Mutating a nanobody against the CRISPR protein Cmr5

The target was the bacterial CRISPR type III-B/RAMP module-associated protein Cmr5, in this sequence, which may be one domain of it: MKIQHENLAAGGWAKLSLPEQLANIGSEVERALKWQARGNHDYSQKAFFRSLELLSLSLDGQKNGARLKELARLYEALVDYFQGENIFSSSASVWRKYFYAFNWLARK

The starting binder was a nanobody (VHH): EVQLVESGGGLVQPGRSLTLSCAASGFTSSGNPAGWYRQAPGKQRELVAAIFLSFTDYADSVKGRFTISRDNAKNSIYLQMNSLRPEDTALYYCAAADLSTLTEYWGQGTQVTVSS

This is the structural model for those sequences.
């Protein structure tokens, strides 16, 4: 995973399609959810921060205004869930379903 | 009961355009991922285009020629196919996933034949 992040930061991330990028982000969110369910807040937060790092790369590379707005709202919603008051009333089930959609889109 | 019904296939000449339609019933397509797949005889089924919310993806072979779109009012998904080539000849399937049940649905397919 660390080697993959280093390669992706060096330009490999932009070569992935946006659904592929979101599927990888979803893997980190799933990891954060698993640690959260196990009561390990420290590991959950580390995985959550890794998901934001990847999402930030996607935000930096996105030029389409509508997609940029959607990625920005995703960022906001993740922060709300893992660090905030959960104003959007997200759940682990909702996150798993949301990211499942990108795995479905990225399937070749 | 969930149904996906494709239409708009046919025989067309190379270089022409065709629009495929997929009418969904029994679930709301706008909140769920959907896409078009195609299968030529003797080949594996392959993704052509997919859509979820504002996100789209395309096979490399169709980028710039095909456009997927959604009409939420009609609960329908479309594939605009421009600059058609003989290698686009295939049975085209509409597919979708219902995120509430994690169940995948497929249409029966509509034939597209690109030939002189």
């Amino acid at each position: 995973m660390k080697i993959q992040h280093e390669n992706l930061a060096a330009g490999g991330w932009a070569k992935l399609s946006l659904p592929e990028q979101l599927a990888n982000i979803g893997s980190e969110v799933e990891r954060a959810l698993k640690w959260q369910a196990r009561g390990n807040h420290d590991y959950s937060q580390k995985a959550f921060f890794r998901s934001l790092e990847l999402l930030s790369l996607s935000l930096d590379g996105q030029k389409n205004g509508a997609r940029l707005k959607e990625l920005a709202r995703l960022y906001e919603a993740l922060v709300d869930y893992f660090q905030g008051e959960n104003i959007f009333s997200s759940s682990a089930s909702v996150w798993r379903k949301y990211f499942y959609a990108f795995n479905w889109l990225a399937r070749k | 009961e969930v149904q996906l019904v494709e239409s708009g296939g046919g025989l067309v000449q190379p270089g022409r355009s065709l629009t495929l339609s997929c009418a969904a019933s029994g679930f709301t397509s706008s909140g769920n991922p959907a896409g078009w797949y195609r299968q030529a005889p003797g080949k594996q089924r392959e993704l052509v285009a997919a859509i979820f919310l504002s996100f789209t993806d395309y096979a490399d072979s169709v980028k710039g020629r095909f456009t997927i779109s959604r009409d939420n009012a009609k609960n329908s998904i479309y594939l605009q196919m421009n600059s058609l080539r003989p290698e686009d000849t295939a049975l085209y399937y509409c597919a979708a996933a219902d995120l509430s049940t994690l169940t995948e649905y497929w249409g029966q397919g509509t034939q597209v034949t690109v030939s002189s």

The site was mostly helical. On the target, Tyr98, Tyr100, Ala101, Phe102, Trp104 and Leu105 formed an aromatic, largely nonpolar surface, and Leu18, Pro19, Leu22 and Leu71 offered more hydrocarbon. Its charged residues included Arg67, Glu70, Lys97 and Arg107. Numbering runs sequentially along each chain and follows no antibody scheme.

All three binding loops of the starting nanobody took part. In CDR1, Pro33 rested against target Ala101 and Trp104. CDR2 laid Phe52 and Phe55 on the nonpolar surfaces, while CDR3 met target Tyr100, Ala101 and Trp104 with alanines and leucines.

All structures and binding effects described here were computed by a predictive model, and none was measured. Each variant was made from the best design so far, called the template, and compared with it.

The first variant combined p.Gly31Thr and p.Phe52Trp and was a poorer predicted binder. Binder position 31, in CDR1, had no consistent contact with the target as either glycine or threonine. Phe52 had lain against target Tyr98, Ala101, Phe102 and Leu105, and tryptophan kept all of these but Tyr98. The larger ring may have fitted less well, although this pair could not separate the two mutations. Neither was kept.

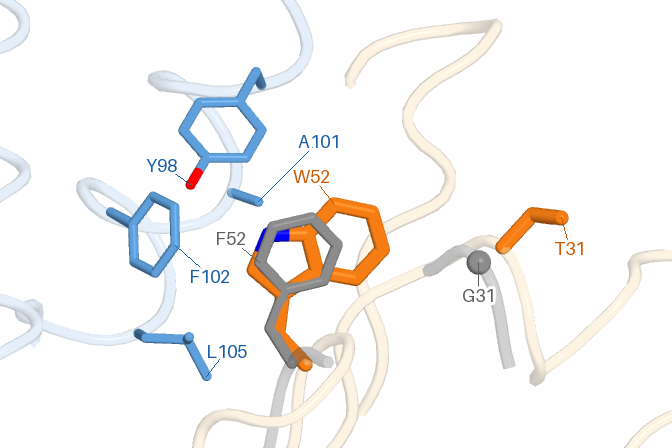
The p.Phe52Trp and p.Gly31Thr mutations, with old side chains in gray, new ones in orange, and target Tyr98, Ala101, Phe102 and Leu105 in blue. Each close-up shows one of several predicted models, with close polar atoms joined by dashes; a bond that most other predictions lack is treated as absent in the text.

With p.Ala34Met and p.Ser54Val, the nanobody came out ahead in the prediction. Binder residue 34 only grazed target Trp104 before and after. In CDR2, Ser54 had made glancing contact with target Ala66, Arg67 and Glu70, whereas valine settled against them and formed a backbone hydrogen bond to Arg67. Charged side chains have hydrocarbon stems, which a small nonpolar group can cover. That makes valine the likelier contributor, though it was not introduced alone. Both mutations entered the template.

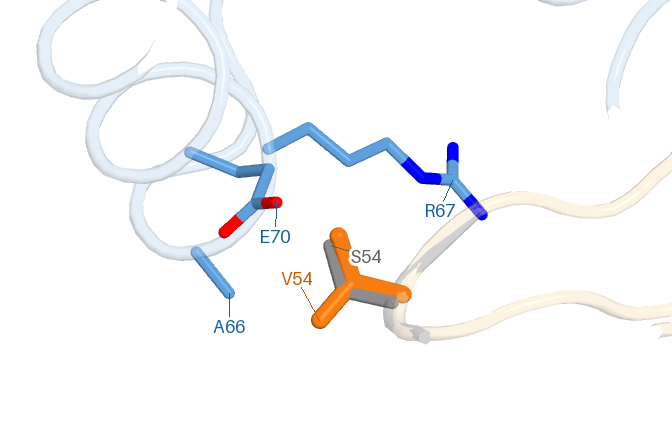
The p.Ser54Val mutation with target Ala66, Arg67 and Glu70.

Pairing p.Pro33Ile with p.Ala96Phe gave a far poorer predicted binder. In the template, Pro33 sat against target Ala101 and Trp104, and Ala96 of CDR3 brushed the same tryptophan. The variant could not be placed reliably on the target, so its contacts could not be read. Losing proline's backbone constraint or adding a bulky ring might have disturbed the loops. The template stayed as it was.

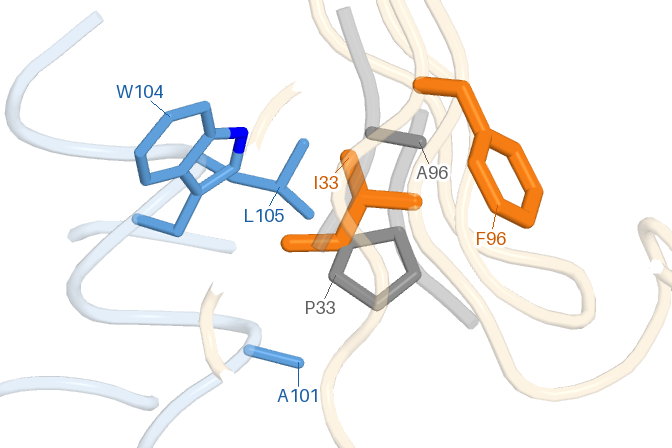
The p.Pro33Ile and p.Ala96Phe mutations with target Ala101, Trp104 and Leu105.

The single mutation p.Val54Tyr came out behind in the prediction. Tyrosine preserved the contact with target Ala66 and the backbone hydrogen bond to Arg67, but no longer fitted closely against Arg67 and Glu70. A compact, branched side chain seemed to suit this patch better than a long aromatic one, and valine was retained.

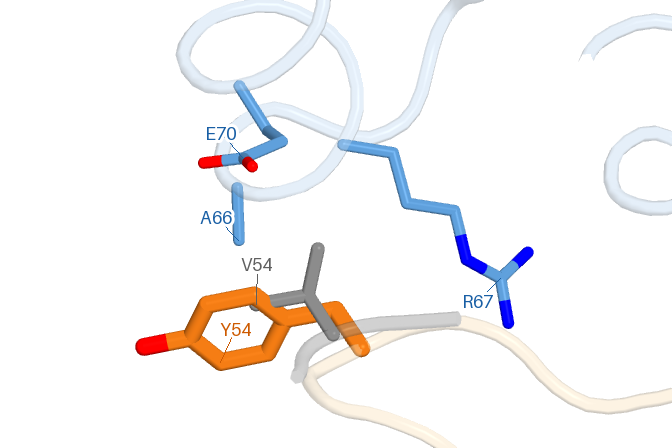
The p.Val54Tyr mutation with target Ala66, Arg67 and Glu70.

On its own, p.Phe52Trp produced a much poorer predicted binder. The ring again lost target Tyr98 while staying against Ala101, Phe102 and Leu105. Binder Pro33 gained a contact with target Leu105, which did not compensate. This time the loss could be assigned to tryptophan, probably because its fused rings could not sit as the phenyl ring had. Phe52 remained.

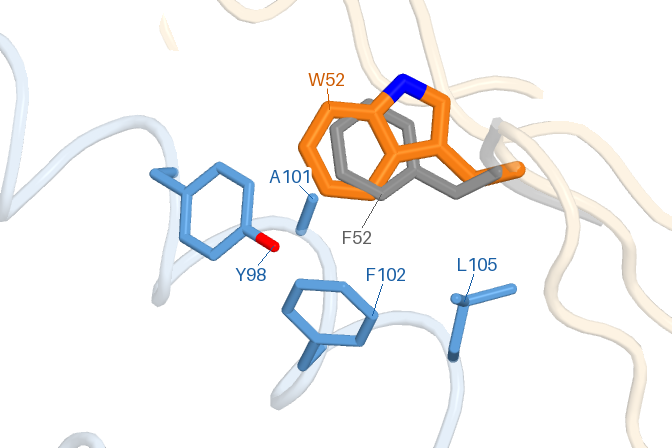
The p.Phe52Trp mutation with target Tyr98, Ala101, Phe102 and Leu105.

A variant carrying p.Thr56Gly and p.Ser100Lys fell behind the template in the prediction and was dropped. Thr56 of CDR2 had formed a hydrogen bond to target Arg67, and glycine left only faint contact with that arginine and target Pro19. In CDR3, residue 100 skimmed target Lys97 as either serine or lysine. The lost bond, a more flexible loop or the approach of two positive charges could each have contributed.

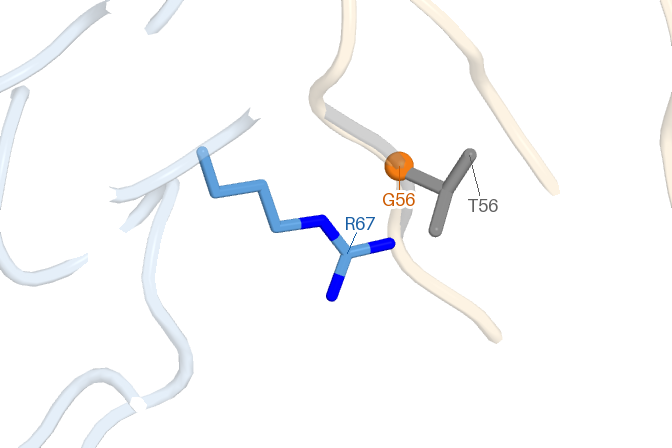
The p.Thr56Gly mutation with target Arg67.

Together, p.Val54Asp and p.Leu102Glu put the design far behind in the prediction. Binder Asp54 held the backbone hydrogen bond to target Arg67, but gave up valine's close fit and brought a negative charge near target Glu70. In CDR3, Leu102 had leaned on target Tyr100, which glutamate scarcely reached. Both mutations traded a nonpolar contact for a carboxylate with no salt bridge, so both plausibly hurt. Neither was carried forward.

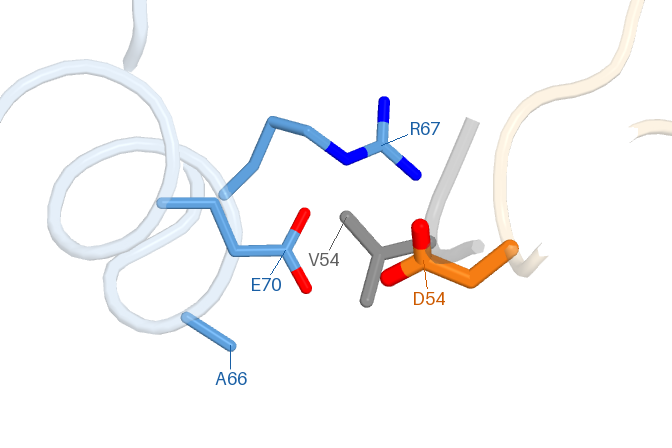
The p.Val54Asp mutation with target Ala66, Arg67 and Glu70.

The CDR3 mutations p.Ala97Asn and p.Ser100Asp yielded a better predicted binder. Binder Asn97 lay against target Trp104, as alanine had. Binder Asp100 turned a marginal contact with target Lys97 into a salt bridge, so this added acid had a positive partner. The bridge was the most visible explanation, although a contribution from asparagine could not be excluded. The template took up both mutations.

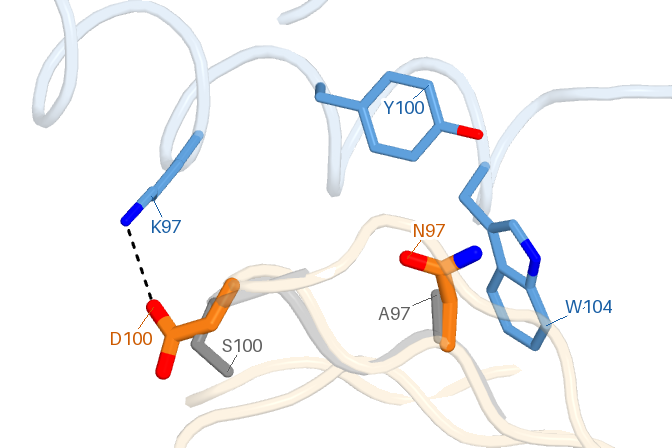
The p.Ala97Asn and p.Ser100Asp mutations with target Lys97, Tyr100 and Trp104.

Next, p.Pro33Trp came out far behind in the prediction and was discarded. Proline had nestled against target Ala101 and Trp104, but with tryptophan no dependable arrangement of the complex emerged. Changing binder position 33 alone was therefore enough to upset the modelled interface, perhaps because there was little room for so large a ring.

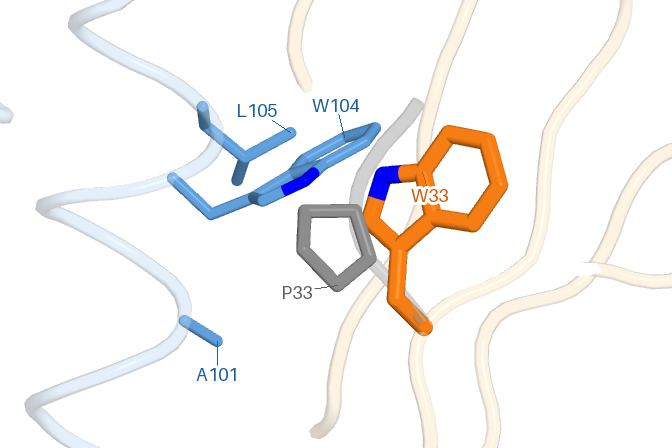
The p.Pro33Trp mutation with target Ala101, Trp104 and Leu105.

When p.Phe52Trp was made on the template containing Asn97 and Asp100, the result was again a far poorer predicted binder. Contact with target Tyr98 disappeared as before. Elsewhere, binder Tyr37, a framework residue, lost a hydrogen bond to target Arg107, and binder Leu99 came away from target Lys97. Binder Pro33 picked up target Leu105, and binder Glu104 gained a hydrogen bond to target Trp104. Such scattered changes suggested that the larger ring shifted how the nanobody sat. The mutation was not kept.

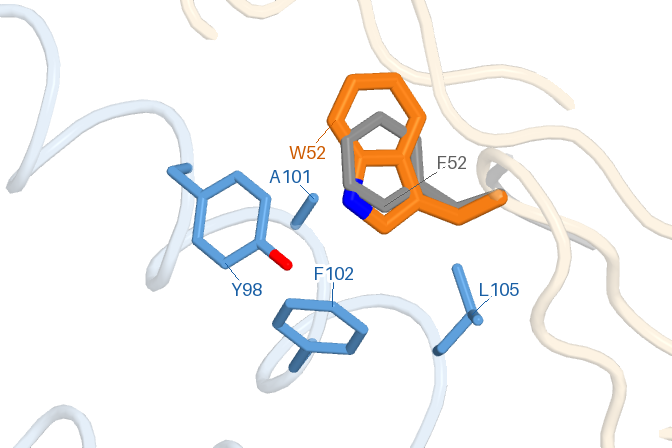
The p.Phe52Trp mutation beside target Tyr98, Ala101, Phe102 and Leu105.

The combination of p.Gly35Ala and p.Ala96Gly trailed the template by a wide margin in the prediction. Alanine at binder position 35 made fuller contact with target Trp104 than glycine had, while binder residue 96 stayed at the fringe of that ring. These contacts did not explain the loss. Adding or removing a methyl group may have mattered within the nanobody's own fold. Gly35 and Ala96 were left in place.

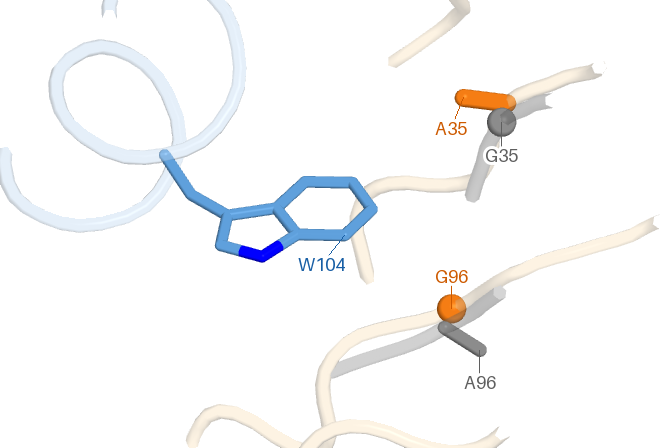
The p.Gly35Ala and p.Ala96Gly mutations with target Trp104.

In CDR2, p.Leu53Arg made the nanobody a better predicted binder. Leucine had hardly reached target Glu70 and Tyr98. Arginine lay against both and formed a salt bridge with Glu70. Because this mutation came alone, the gain belonged to it, most likely because arginine combines a long stem that can cover surface with a positive tip that can pair with an acid. Arg53 joined the template.

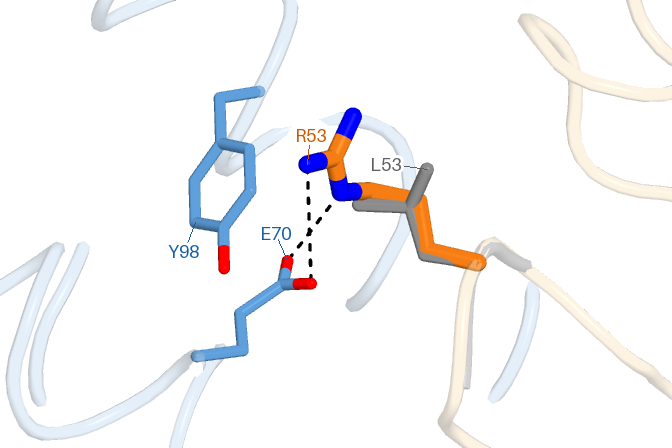
The p.Leu53Arg mutation with target Glu70 and Tyr98.

Introducing p.Phe55Leu with p.Glu104Tyr gave a much poorer predicted binder, which was set aside. Binder Phe55 had spanned target Leu18, Leu22, Arg67, Glu70, Leu71 and Phe102, and binder Glu104, in CDR3, had formed a salt bridge with target Arg107. The variant's position on the target was too uncertain to interpret. It had shrunk a broad hydrophobic anchor and removed a paired charge, and either could have been responsible.

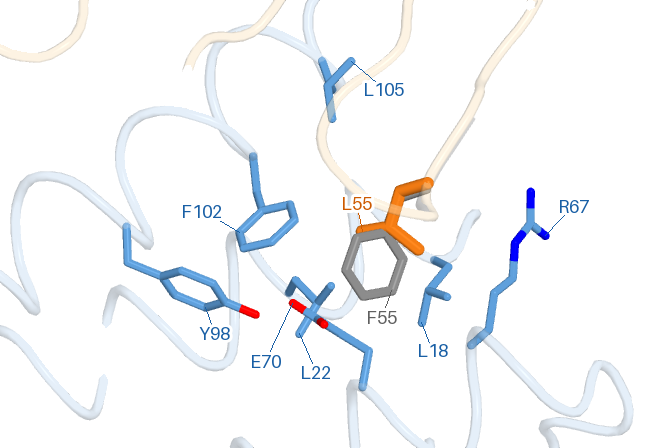
The p.Phe55Leu mutation with target residues including Leu18, Leu22, Arg67, Glu70 and Phe102.

The neighbouring mutations p.Val54Glu and p.Phe55Ile came out behind in the prediction. Binder Glu54 kept only target Ala66, losing the fit against Arg67 and Glu70 along with the backbone hydrogen bond. Binder Ile55 still met target Leu18, Leu22, Arg67 and Phe102 and added Pro19, but lost Glu70 and Leu71. An aliphatic side chain apparently replaced the ring only in part, though its cost could not be separated from that of glutamate. The template was unchanged.

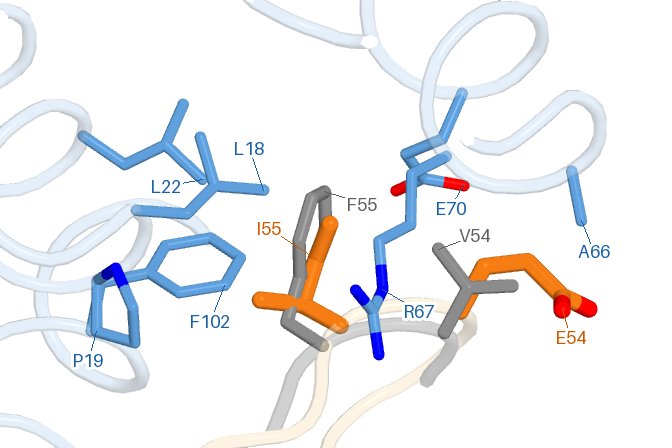
The p.Phe55Ile and p.Val54Glu mutations with target Leu18, Pro19, Leu22, Ala66, Arg67, Glu70 and Phe102.

With p.Leu99Phe in CDR3, the design was a far poorer predicted binder. Phenylalanine touched the same target residues as leucine: Lys97, Tyr100 and Ala101. However, binder Leu102 lost its hold on target Tyr100, while binder Glu104 gained a hydrogen bond to target Trp104. The ring may have displaced the rest of its loop, although the contacts explained so large a drop only in part. Leu99 stayed.

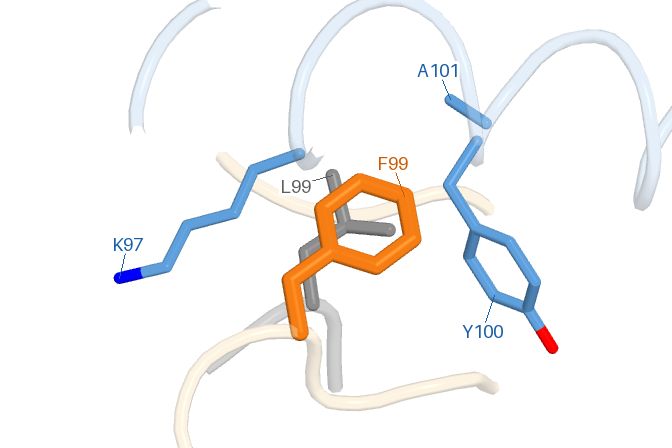
The p.Leu99Phe mutation with target Lys97, Tyr100 and Ala101.

The p.Pro33His variant landed far behind in the prediction and was not adopted. Histidine contacted target Trp104 and Leu105 in place of Ala101 and Trp104. Binder Asp57 lost its hydrogen bond to target Ser17, and binder Ala95 parted from target Trp104. Binder Glu104 came against that tryptophan and lost its salt bridge with target Arg107. As with the other replacements at position 33, the result suggested that proline's compact, rigid shape helped seat the whole interface.

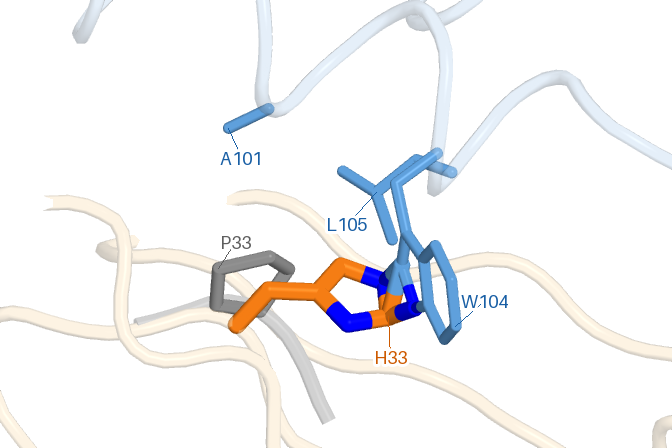
The p.Pro33His mutation with target Ala101, Trp104 and Leu105.

Restoring two starting residues through p.Arg53Leu and p.Asn97Ala gave a poorer predicted binder. Binder Leu53 had only slight contact with target Glu70 and Tyr98, and the salt bridge was gone. Binder residue 97 stayed against target Trp104, to which binder Glu104 gained a hydrogen bond. The result agreed with the earlier gain from arginine but left the value of asparagine unresolved. The template kept Arg53 and Asn97.

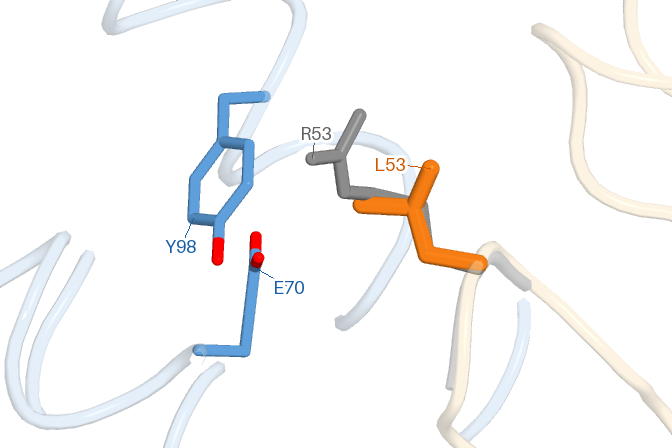
The p.Arg53Leu mutation with target Glu70 and Tyr98.

A variant with p.Phe52Tyr and p.Asp57Asn came out about level in the prediction. Unlike tryptophan, tyrosine preserved the contacts with target Tyr98, Ala101, Phe102 and Leu105. Binder Asp57 had hydrogen-bonded to target Ser17 and rested on Pro19, whereas asparagine bonded to the backbone of target Leu105. Both mutations may have been tolerated, or their effects may have cancelled. The template was not replaced.

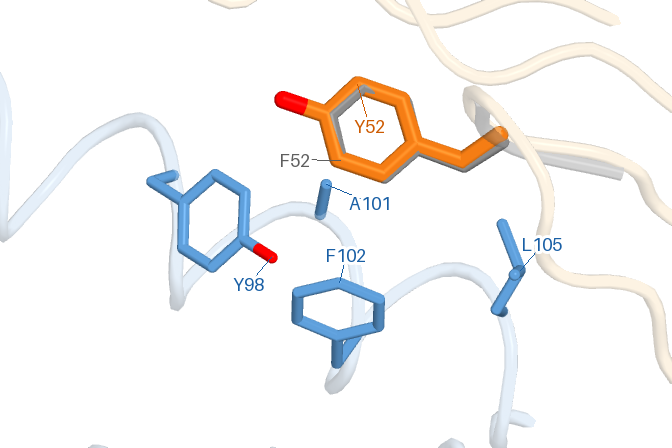
The p.Phe52Tyr mutation with target Tyr98, Ala101, Phe102 and Leu105.

The best design overall carried p.Ala34Met, p.Leu53Arg, p.Ser54Val, p.Ala97Asn and p.Ser100Asp. It was a far better predicted binder than the starting nanobody, and its interface was modelled with confidence.

Its sequence was: EVQLVESGGGLVQPGRSLTLSCAASGFTSSGNPMGWYRQAPGKQRELVAAIFRVFTDYADSVKGRFTISRDNAKNSIYLQMNSLRPEDTALYYCAANDLDTLTEYWGQGTQVTVSS

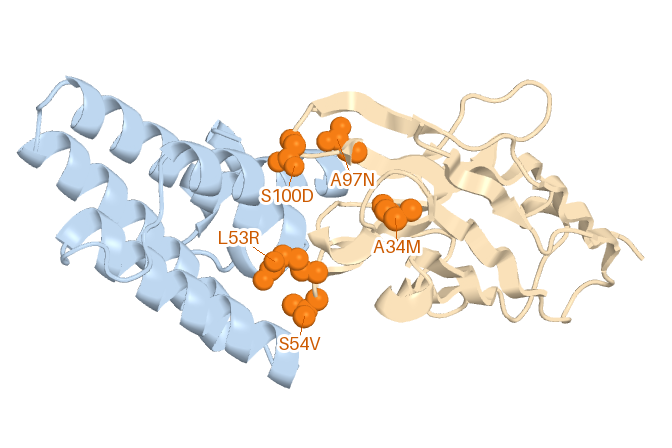
The whole final complex, with the target in pale blue, the binder in pale orange and side chains that differ from the start as orange spheres.

Against this target, the predictions favored a closely fitted nonpolar core. In the binder's CDR2, that meant a single aromatic ring at position 52, phenylalanine or possibly tyrosine, along with Phe55 against the target's leucines and a compact valine at 54. In the other loops, it meant Pro33 against target Ala101 and Trp104, and leucines at binder positions 99 and 102 around target Tyr100. The evidence for Phe55 and Leu102 came only from paired mutations.

Around that core, the predictions favored complementary charges, most clearly binder Arg53 with target Glu70. The best design also paired binder Asp100 with target Lys97 and binder Glu104 with target Arg107, and kept the hydrogen bond from binder Thr56 to target Arg67, though none of these was tested alone. The predictions disfavored replacing the binder's Pro33 or adding bulk with tryptophan at 52, tyrosine at 54 or phenylalanine at 99. Less certainly, they also disfavored acids at binder positions 54 and 102, lysine at 100, and exchanging the small residues at 35 and 96.